# A helical minibinder against an Actinophytocola anti-sigma factor antagonist

The starting design is a 93-residue minibinder that lays its second and third helices against an anti-sigma factor antagonist from Actinophytocola. All structures and outcomes here are computed, and none has been tested in the laboratory.

Target sequence: MLRIRRRTVTGGVAIVSVAGEIDLVTADTFRDSLSPHLSDPTTTLLVCDLSQVEFLGCIGLSILVDARSALTARGARLSVVANNPAVLRPVTVTGLRDVLRLSPDLPAALDQSTVD

Starting binder: SKEEIIKDKKKKAEGLYKKVIKVAKKLEATDEIKLVEKNFEKVIKLVDDKERSGFADPDIIIEILDNLIKDLKKLFLKANKEYKEKVAKELAQ

Computed backbone of the complex, before any changes:
Amino acid sequence: MLRIRRRTVTGGVAIVSVAGEIDLVTADTFRDSLSPHLSDPTTTLLVCDLSQVEFLGCIGLSILVDARSALTARGARLSVVANNPAVLRPVTVTGLRDVLRLSPDLPAALDQSTVD
Amino acid sequence: SKEEIIKDKKKKAEGLYKKVIKVAKKLEATDEIKLVEKNFEKVIKLVDDKERSGFADPDIIIEILDNLIKDLKKLFLKANKEYKEKVAKELAQ
């Protein structure tokens, strides 16, 4: 089961909060939750809050990498809130810690002073 | 040995992958087939690249394969249930 909450805040920031499992079963739902923000030219930062995710399959990592690439291509950014082993381990073992901008919480993800 | 465990888990992942593709074809789920094929190819390539490098911790490779196996098993169980329900509905008609 996947539960998604989407919010926008001032300054071109979109926040997608996800609870449950991101896997081959839920991949389309997860991808569709990001798509409006990837195609919205006013979105300068997309934050994926995965703090309530219980399982992150490799397909979910692929979706995140693809989202990052799409945003970066137009000068926008992806940040991922990850503070639990269900997310941190898959990101680490696949070698994506240096590819995905990981933050321990939402305030850290919103901090514009640390963006490369 | 960790090498034998990796070999066994690759075989299990491939077996589950083939089961998923077979049931997805029966459901005519063309988009799902593409998703599963692309994901499987990416993950196996990642595993093979890490093995070929010679520097990857075997436990890391095992974790990647376990994640793939768990994901494929979830999808197979869902797809197989969906197929059984479709057949039951058609027989009731």

From helix 2, the binder's Leu35 and Asn39 rest on the target's Leu24 and Ile59. Helix 3 runs from the target's Val93, past the loop carrying Phe55, to Leu24 and Val25, with salt bridges near either end. Each variant is built on and compared with the working design, the best so far, and its mutations are kept only if it takes over that role.

## Helix 3 against the target's loops

With lysine in place of Asn67 on helix 3, predicted affinity is much lower. The asparagine touches the target's Phe55 and hydrogen-bonds to the backbone of its Leu56 and Cys58. The variant has no reliable placement on the target, perhaps because a long, charged side chain cannot reproduce those close bonds.

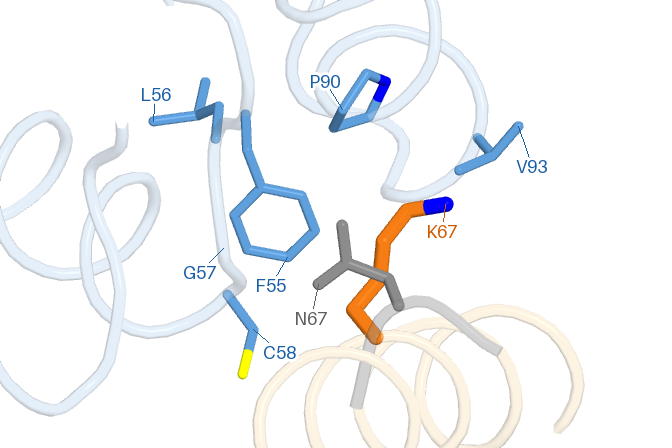
Lysine in place of Asn67 near the target's Phe55, Leu56 and Cys58, with the old side chain gray, the new one orange and target residues blue. The close-ups each come from a single predicted structure, whose polar contacts are dashed; the description keeps to bonds found in a majority of the models.

Threonine in place of Val43 on helix 2, together with isoleucine in place of Lys74 on helix 3, also gives much lower predicted affinity. Val43 lies against the target's Cys58, and Lys74 forms salt bridges with its Glu21 and Asp23. One mutation adds polarity and the other removes a complementary charge; either could explain why no convincing complex emerges.

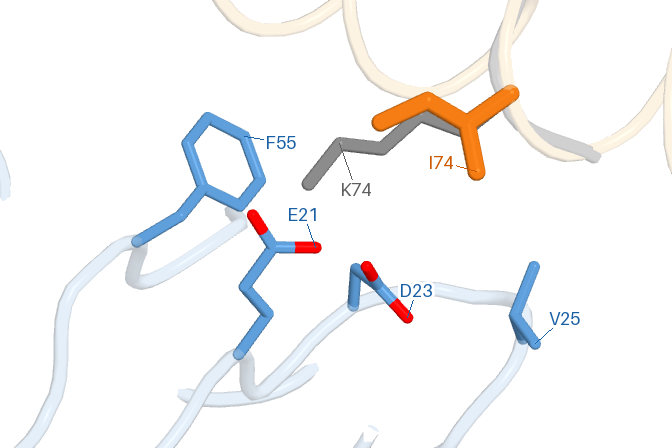
Isoleucine in place of Lys74, overlaid on the earlier pose near the target's Glu21 and Asp23.

Predicted affinity is lower with tryptophan in place of Glu63 and glutamate in place of Asn67, both on helix 3. The tryptophan spreads over the target's Leu61, Pro90, Val93 and Thr94 but gives up the salt bridge to its Arg89. The new glutamate only grazes the loop that Asn67 bonds to, and the binder shifts. The added packing apparently cannot repay the lost polar contacts.

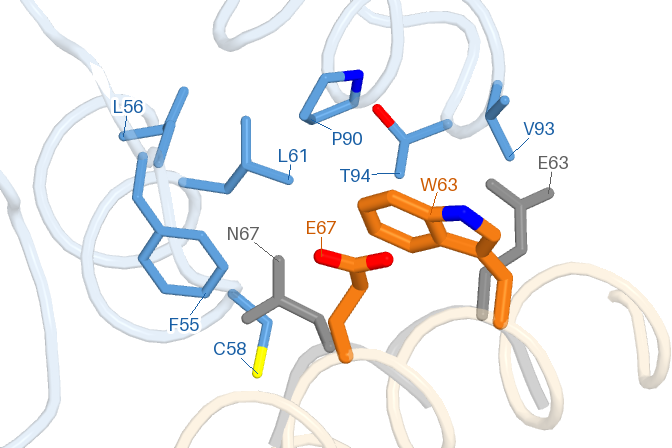
Tryptophan in place of Glu63 and glutamate in place of Asn67, near the target's Phe55, Cys58 and Val93.

## Helix 2 and the surroundings of the target's Leu24

On helix 2, phenylalanine in place of both Lys42 and Leu46 makes predicted affinity much lower. Lys42 originally just brushes the target's Ser62, while Leu46 sits on its Thr94. The variant finds no dependable position; two rigid rings may crowd this face, though their effects cannot be separated.

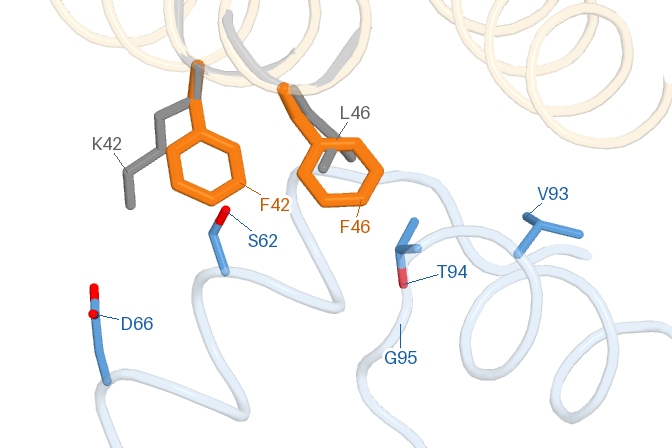
Phenylalanine in place of Lys42 and Leu46, overlaid on the earlier pose near the target's Ser62 and Thr94.

Arginine in place of Asp71, on helix 3, lowers predicted affinity sharply. Asp71 lies close to the target's Asp23, so a positive charge might seem attractive. But it also fits against the target's Leu24 and Phe55 and hydrogen-bonds to the Leu24 backbone. With arginine the placement becomes uncertain, suggesting that this fit outweighs the charge repulsion.

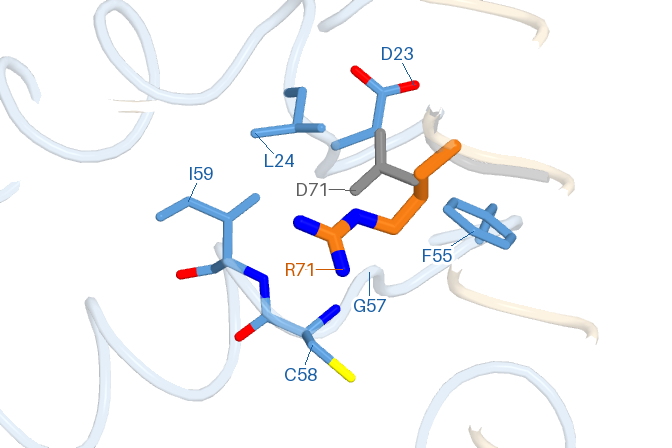
Arginine in place of Asp71, overlaid on the earlier pose near the target's Asp23, Leu24 and Phe55.

A variant with lysine in place of Leu46 and isoleucine in place of Asp71 has much lower predicted affinity. Lysine brings a charge to the contact with the target's Thr94, and isoleucine's side chain cannot hydrogen-bond to the target's Leu24 backbone. Either might account for the lack of a credible complex.

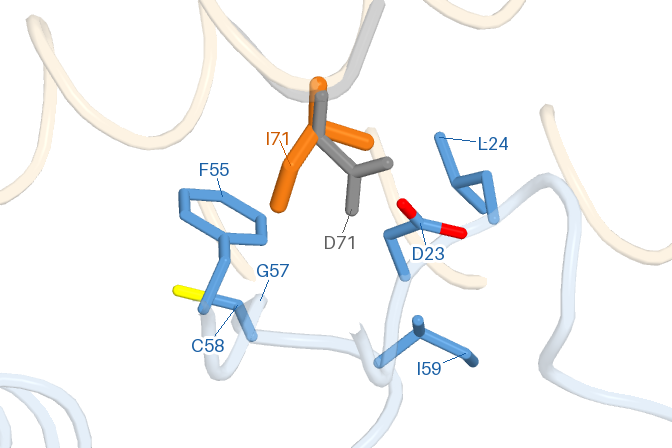
Isoleucine in place of Asp71, overlaid on the earlier pose near the target's Asp23 and Leu24.

Predicted affinity falls steeply with asparagine in place of Leu46 and lysine in place of Leu72. Leu46 meets the target's Thr94, whereas Leu72, on helix 3, hardly reaches its Leu24. The binder no longer settles anywhere with confidence. Losing two hydrophobic side chains could disturb its own packing as well as the interface.

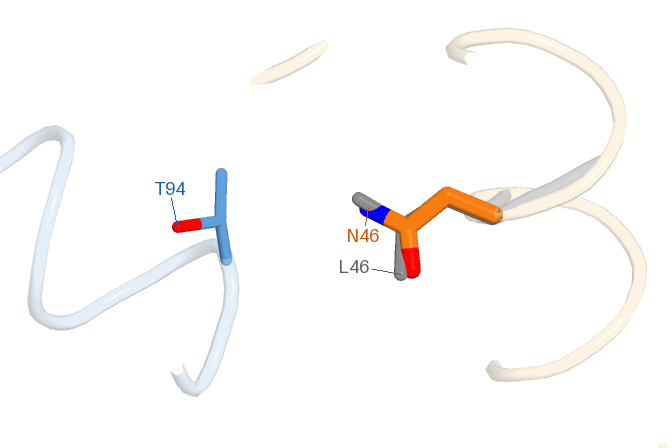
Asparagine in place of Leu46, overlaid on the earlier pose beside the target's Thr94.

Tyrosine in place of Asp71 leaves predicted affinity much lower, with no trustworthy pose. Although a ring might suit the target's Leu24 and Phe55, it probably cannot occupy the space where the short aspartate bonds to the backbone.

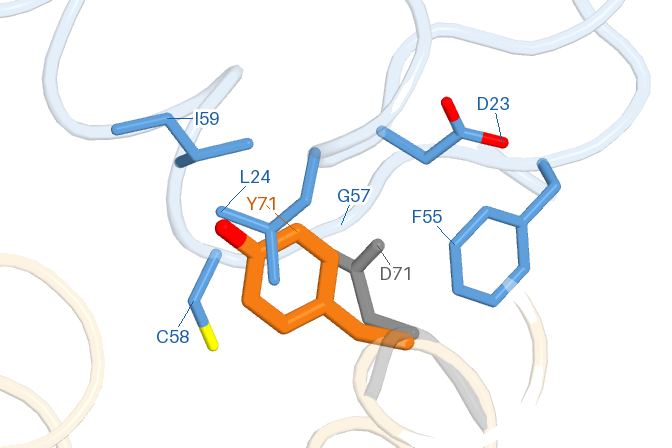
Tyrosine in place of Asp71, overlaid on the earlier pose near the target's Leu24 and Phe55.

Further along helix 3, leucine in place of Lys74 and tyrosine in place of Leu75 give lower predicted affinity. The tyrosine keeps Leu75's contacts with the target's Leu24 and Val25, but the new leucine loses the salt bridges to its Glu21 and Asp23. The binder's Asp71 also leaves the target's Phe55. The missing bridges are a plausible cause, though this pair cannot establish that.

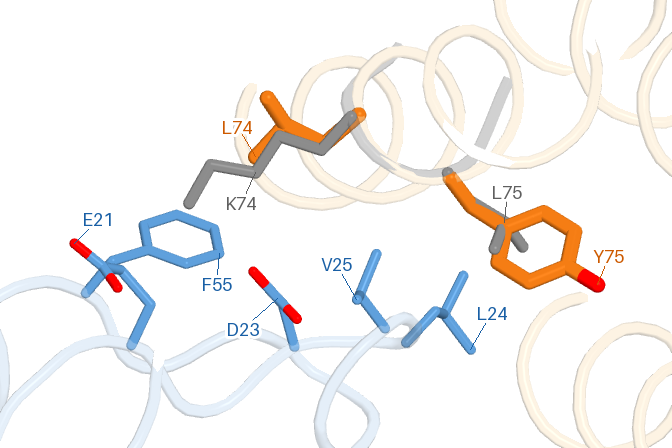
Leucine in place of Lys74 and tyrosine in place of Leu75, near the target's Glu21, Asp23, Leu24 and Val25.

Back on helix 2, phenylalanine in place of Asn39 with serine in place of Leu46 brings a large drop in predicted affinity. Asn39 nestles against the target's Leu24 and Ile59 and hydrogen-bonds to the Ile59 backbone. Phenylalanine cannot make that bond, and serine offers the target's Thr94 little surface. No reliable complex is available to distinguish the two effects.

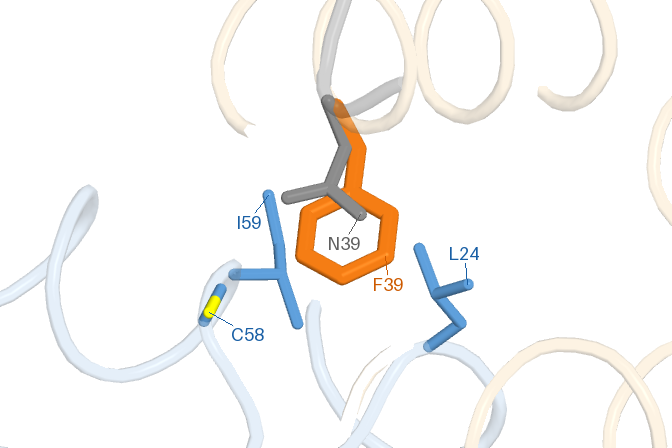
Phenylalanine in place of Asn39, overlaid on the earlier pose near the target's Leu24 and Ile59.

For leucine in place of Lys42 alone, predicted affinity is much lower and the pose is uncertain. The lysine's faint contact with the target's Ser62 does not explain so large an effect. This position may need a polar or positive side chain.

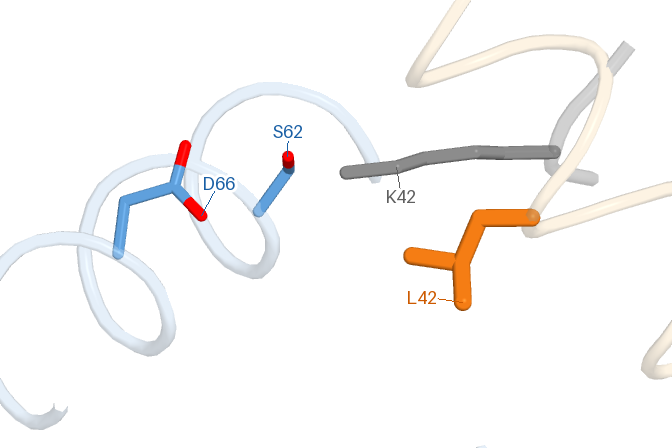
Leucine in place of Lys42, near the target's Ser62 and Asp66.

## The target's Val93 patch and the middle of the interface

With phenylalanine in place of Ile60 on helix 3, predicted affinity is much higher. Isoleucine touches only the target's Val93, while the ring extends to Thr94 and Gly95, and this broader coverage probably helps. The binder also shifts: its Leu35 leaves the target's Leu24 and Ile59, its Asn39 loses the backbone bond, and its Lys38 pairs with the target's Asp28. This variant becomes the working design.

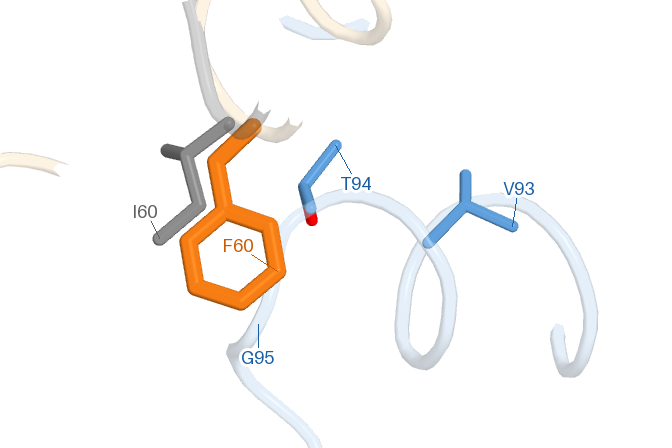
Phenylalanine in place of Ile60, beside the target's Val93, Thr94 and Gly95.

Glutamate in place of Asp71 gives much lower predicted affinity. It keeps the same target contacts, including the bond to the Leu24 backbone. The binder's Leu72 loses the target's Leu24, while its Leu68 gains the target's Cys58. These small changes do not explain the drop, though the extra methylene may strain a close fit.

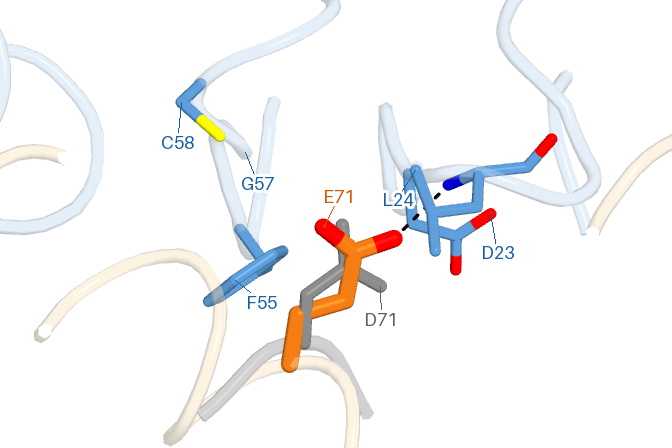
Glutamate in place of Asp71, near the target's Asp23, Leu24 and Phe55.

Predicted affinity is far lower with histidine in place of Asn67. In the working design, the asparagine still bonds to the backbone of the target's Leu56 and Cys58. Histidine can form hydrogen bonds too, but the variant has no convincing placement, so the ring's size or geometry may be unsuitable.

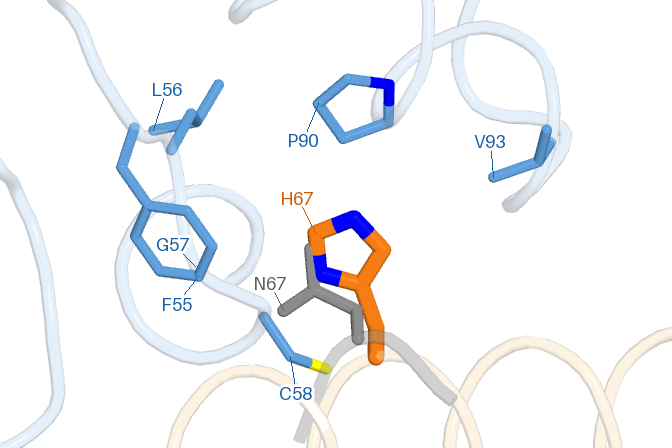
Histidine in place of Asn67, near the target's Leu56, Gly57 and Cys58.

Arginine in place of Lys42 leaves predicted affinity about the same. The lysine now lies against the target's Ile59, near its like-charged Arg31, whereas arginine hydrogen-bonds to the target's Ser62. The binder shifts, regaining the original contacts of its Leu35 and Asn39 but losing the Lys38 salt bridge. These exchanges seem to balance, and the working design keeps lysine.

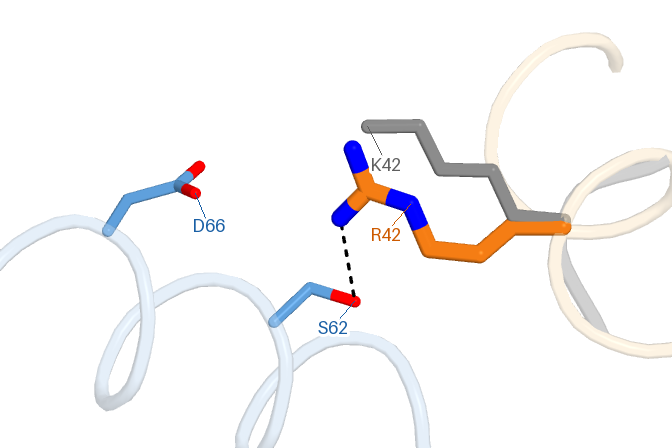
Arginine in place of Lys42, near the target's Ser62 and Asp66.

When serine stands in place of Asn67, predicted affinity is much lower. Serine keeps the bond to the target's Cys58 backbone but loses the one to Leu56, and the binder's Phe60 slips off the target's Gly95. Asparagine's amide, able both to donate and to accept hydrogen bonds, appears to have just the reach this loop needs.

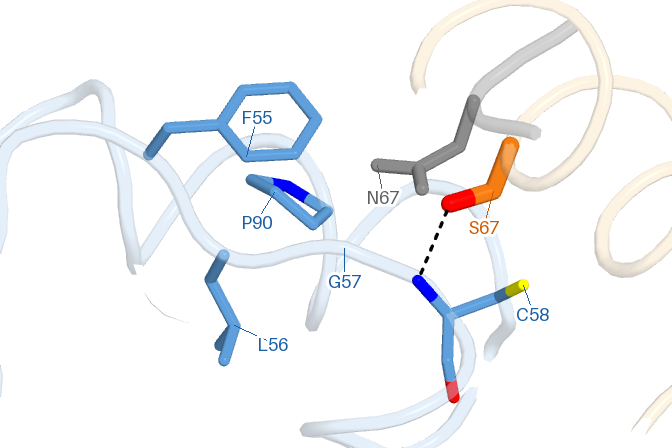
Serine in place of Asn67, near the target's Leu56, Gly57 and Cys58.

## The edge at the target's Val25

Lysine in place of the binder's own Phe55, combined with tyrosine in place of Lys78, gives higher predicted affinity. Binder position 55 lies in a loop and has no lasting target contact with either side chain. On helix 3, Tyr78 trades a salt bridge with the target's Glu21 for packing on its Val25. The binder shifts, restoring the original contacts of its Leu35 and Asn39. The ring may help, but neither mutation is tested alone. Both enter the working design.

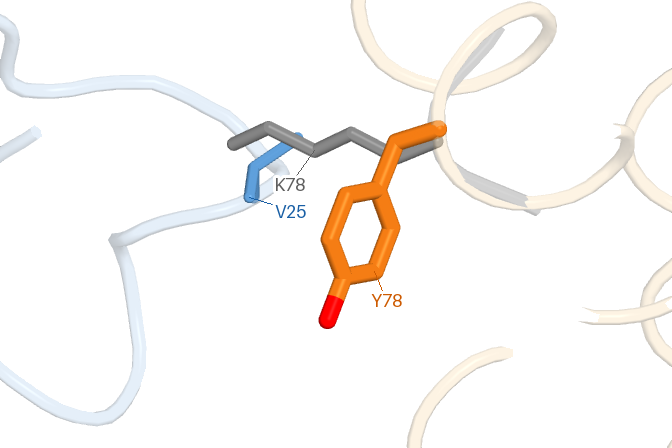
Tyrosine in place of Lys78, beside the target's Val25.

Tyrosine in place of Leu75, this time alone, yields higher predicted affinity and is kept. Like leucine, it rests on the target's Leu24 and Val25, and the binder's Val36 now reaches the target's Leu24 too. The larger ring probably covers this hydrophobic patch more fully. That points to the loss of Lys74 as the problem in the earlier pairing, although the surrounding design has since changed.

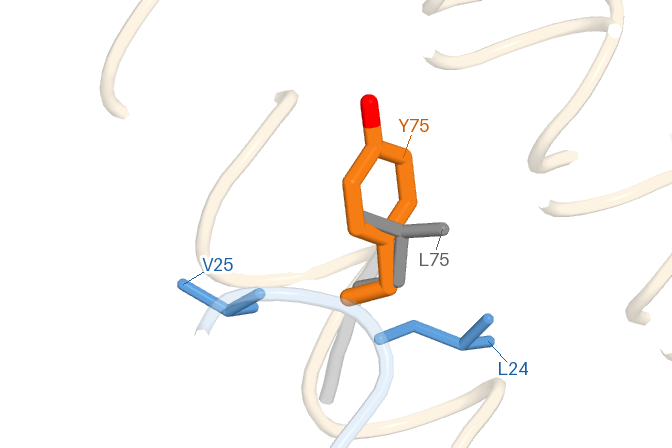
Tyrosine in place of Leu75, beside the target's Leu24 and Val25.

## What this target wants from a binder

The best design carries Lys55, Phe60, Tyr75 and Tyr78. Its interface is modelled with confidence, and its predicted affinity is much higher than the starting design's.

Final binder: SKEEIIKDKKKKAEGLYKKVIKVAKKLEATDEIKLVEKNFEKVIKLVDDKERSGKADPDFIIEILDNLIKDLKKYFLYANKEYKEKVAKELAQ

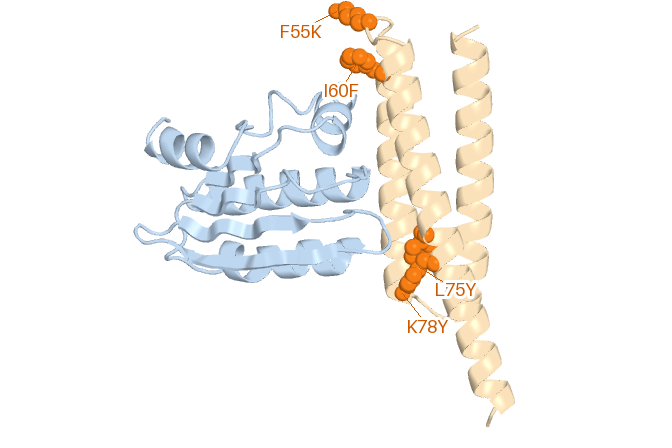
The final complex, with the target pale blue, the binder pale orange and side chains that differ from the start as orange spheres.

The predictions favor short polar side chains in the middle of the interface. The binder's Asn67 bonds to the backbone of the target's Leu56 and Cys58, and its Asp71 to that of the target's Leu24. Every variant altering either has lower predicted affinity, even with a change as modest as aspartate to glutamate.

Toward the ends, they favor aromatic rings: the binder's Phe60, which finally rests on the target's Thr92 and Val93, and its Tyr75 over the target's Leu24 and Val25. The binder's Tyr78 may add to that cover.

They also favor a long, positive side chain at binder position 42. On the weaker evidence of paired mutations, they support keeping the binder's Asn39, Val43 and Leu46, along with the salt bridges from its Glu63 to the target's Arg89 and from its Lys74 to the target's Glu21 and Asp23. The main thing to avoid is giving up a well-fitted backbone hydrogen bond for extra bulk or a seemingly better charge.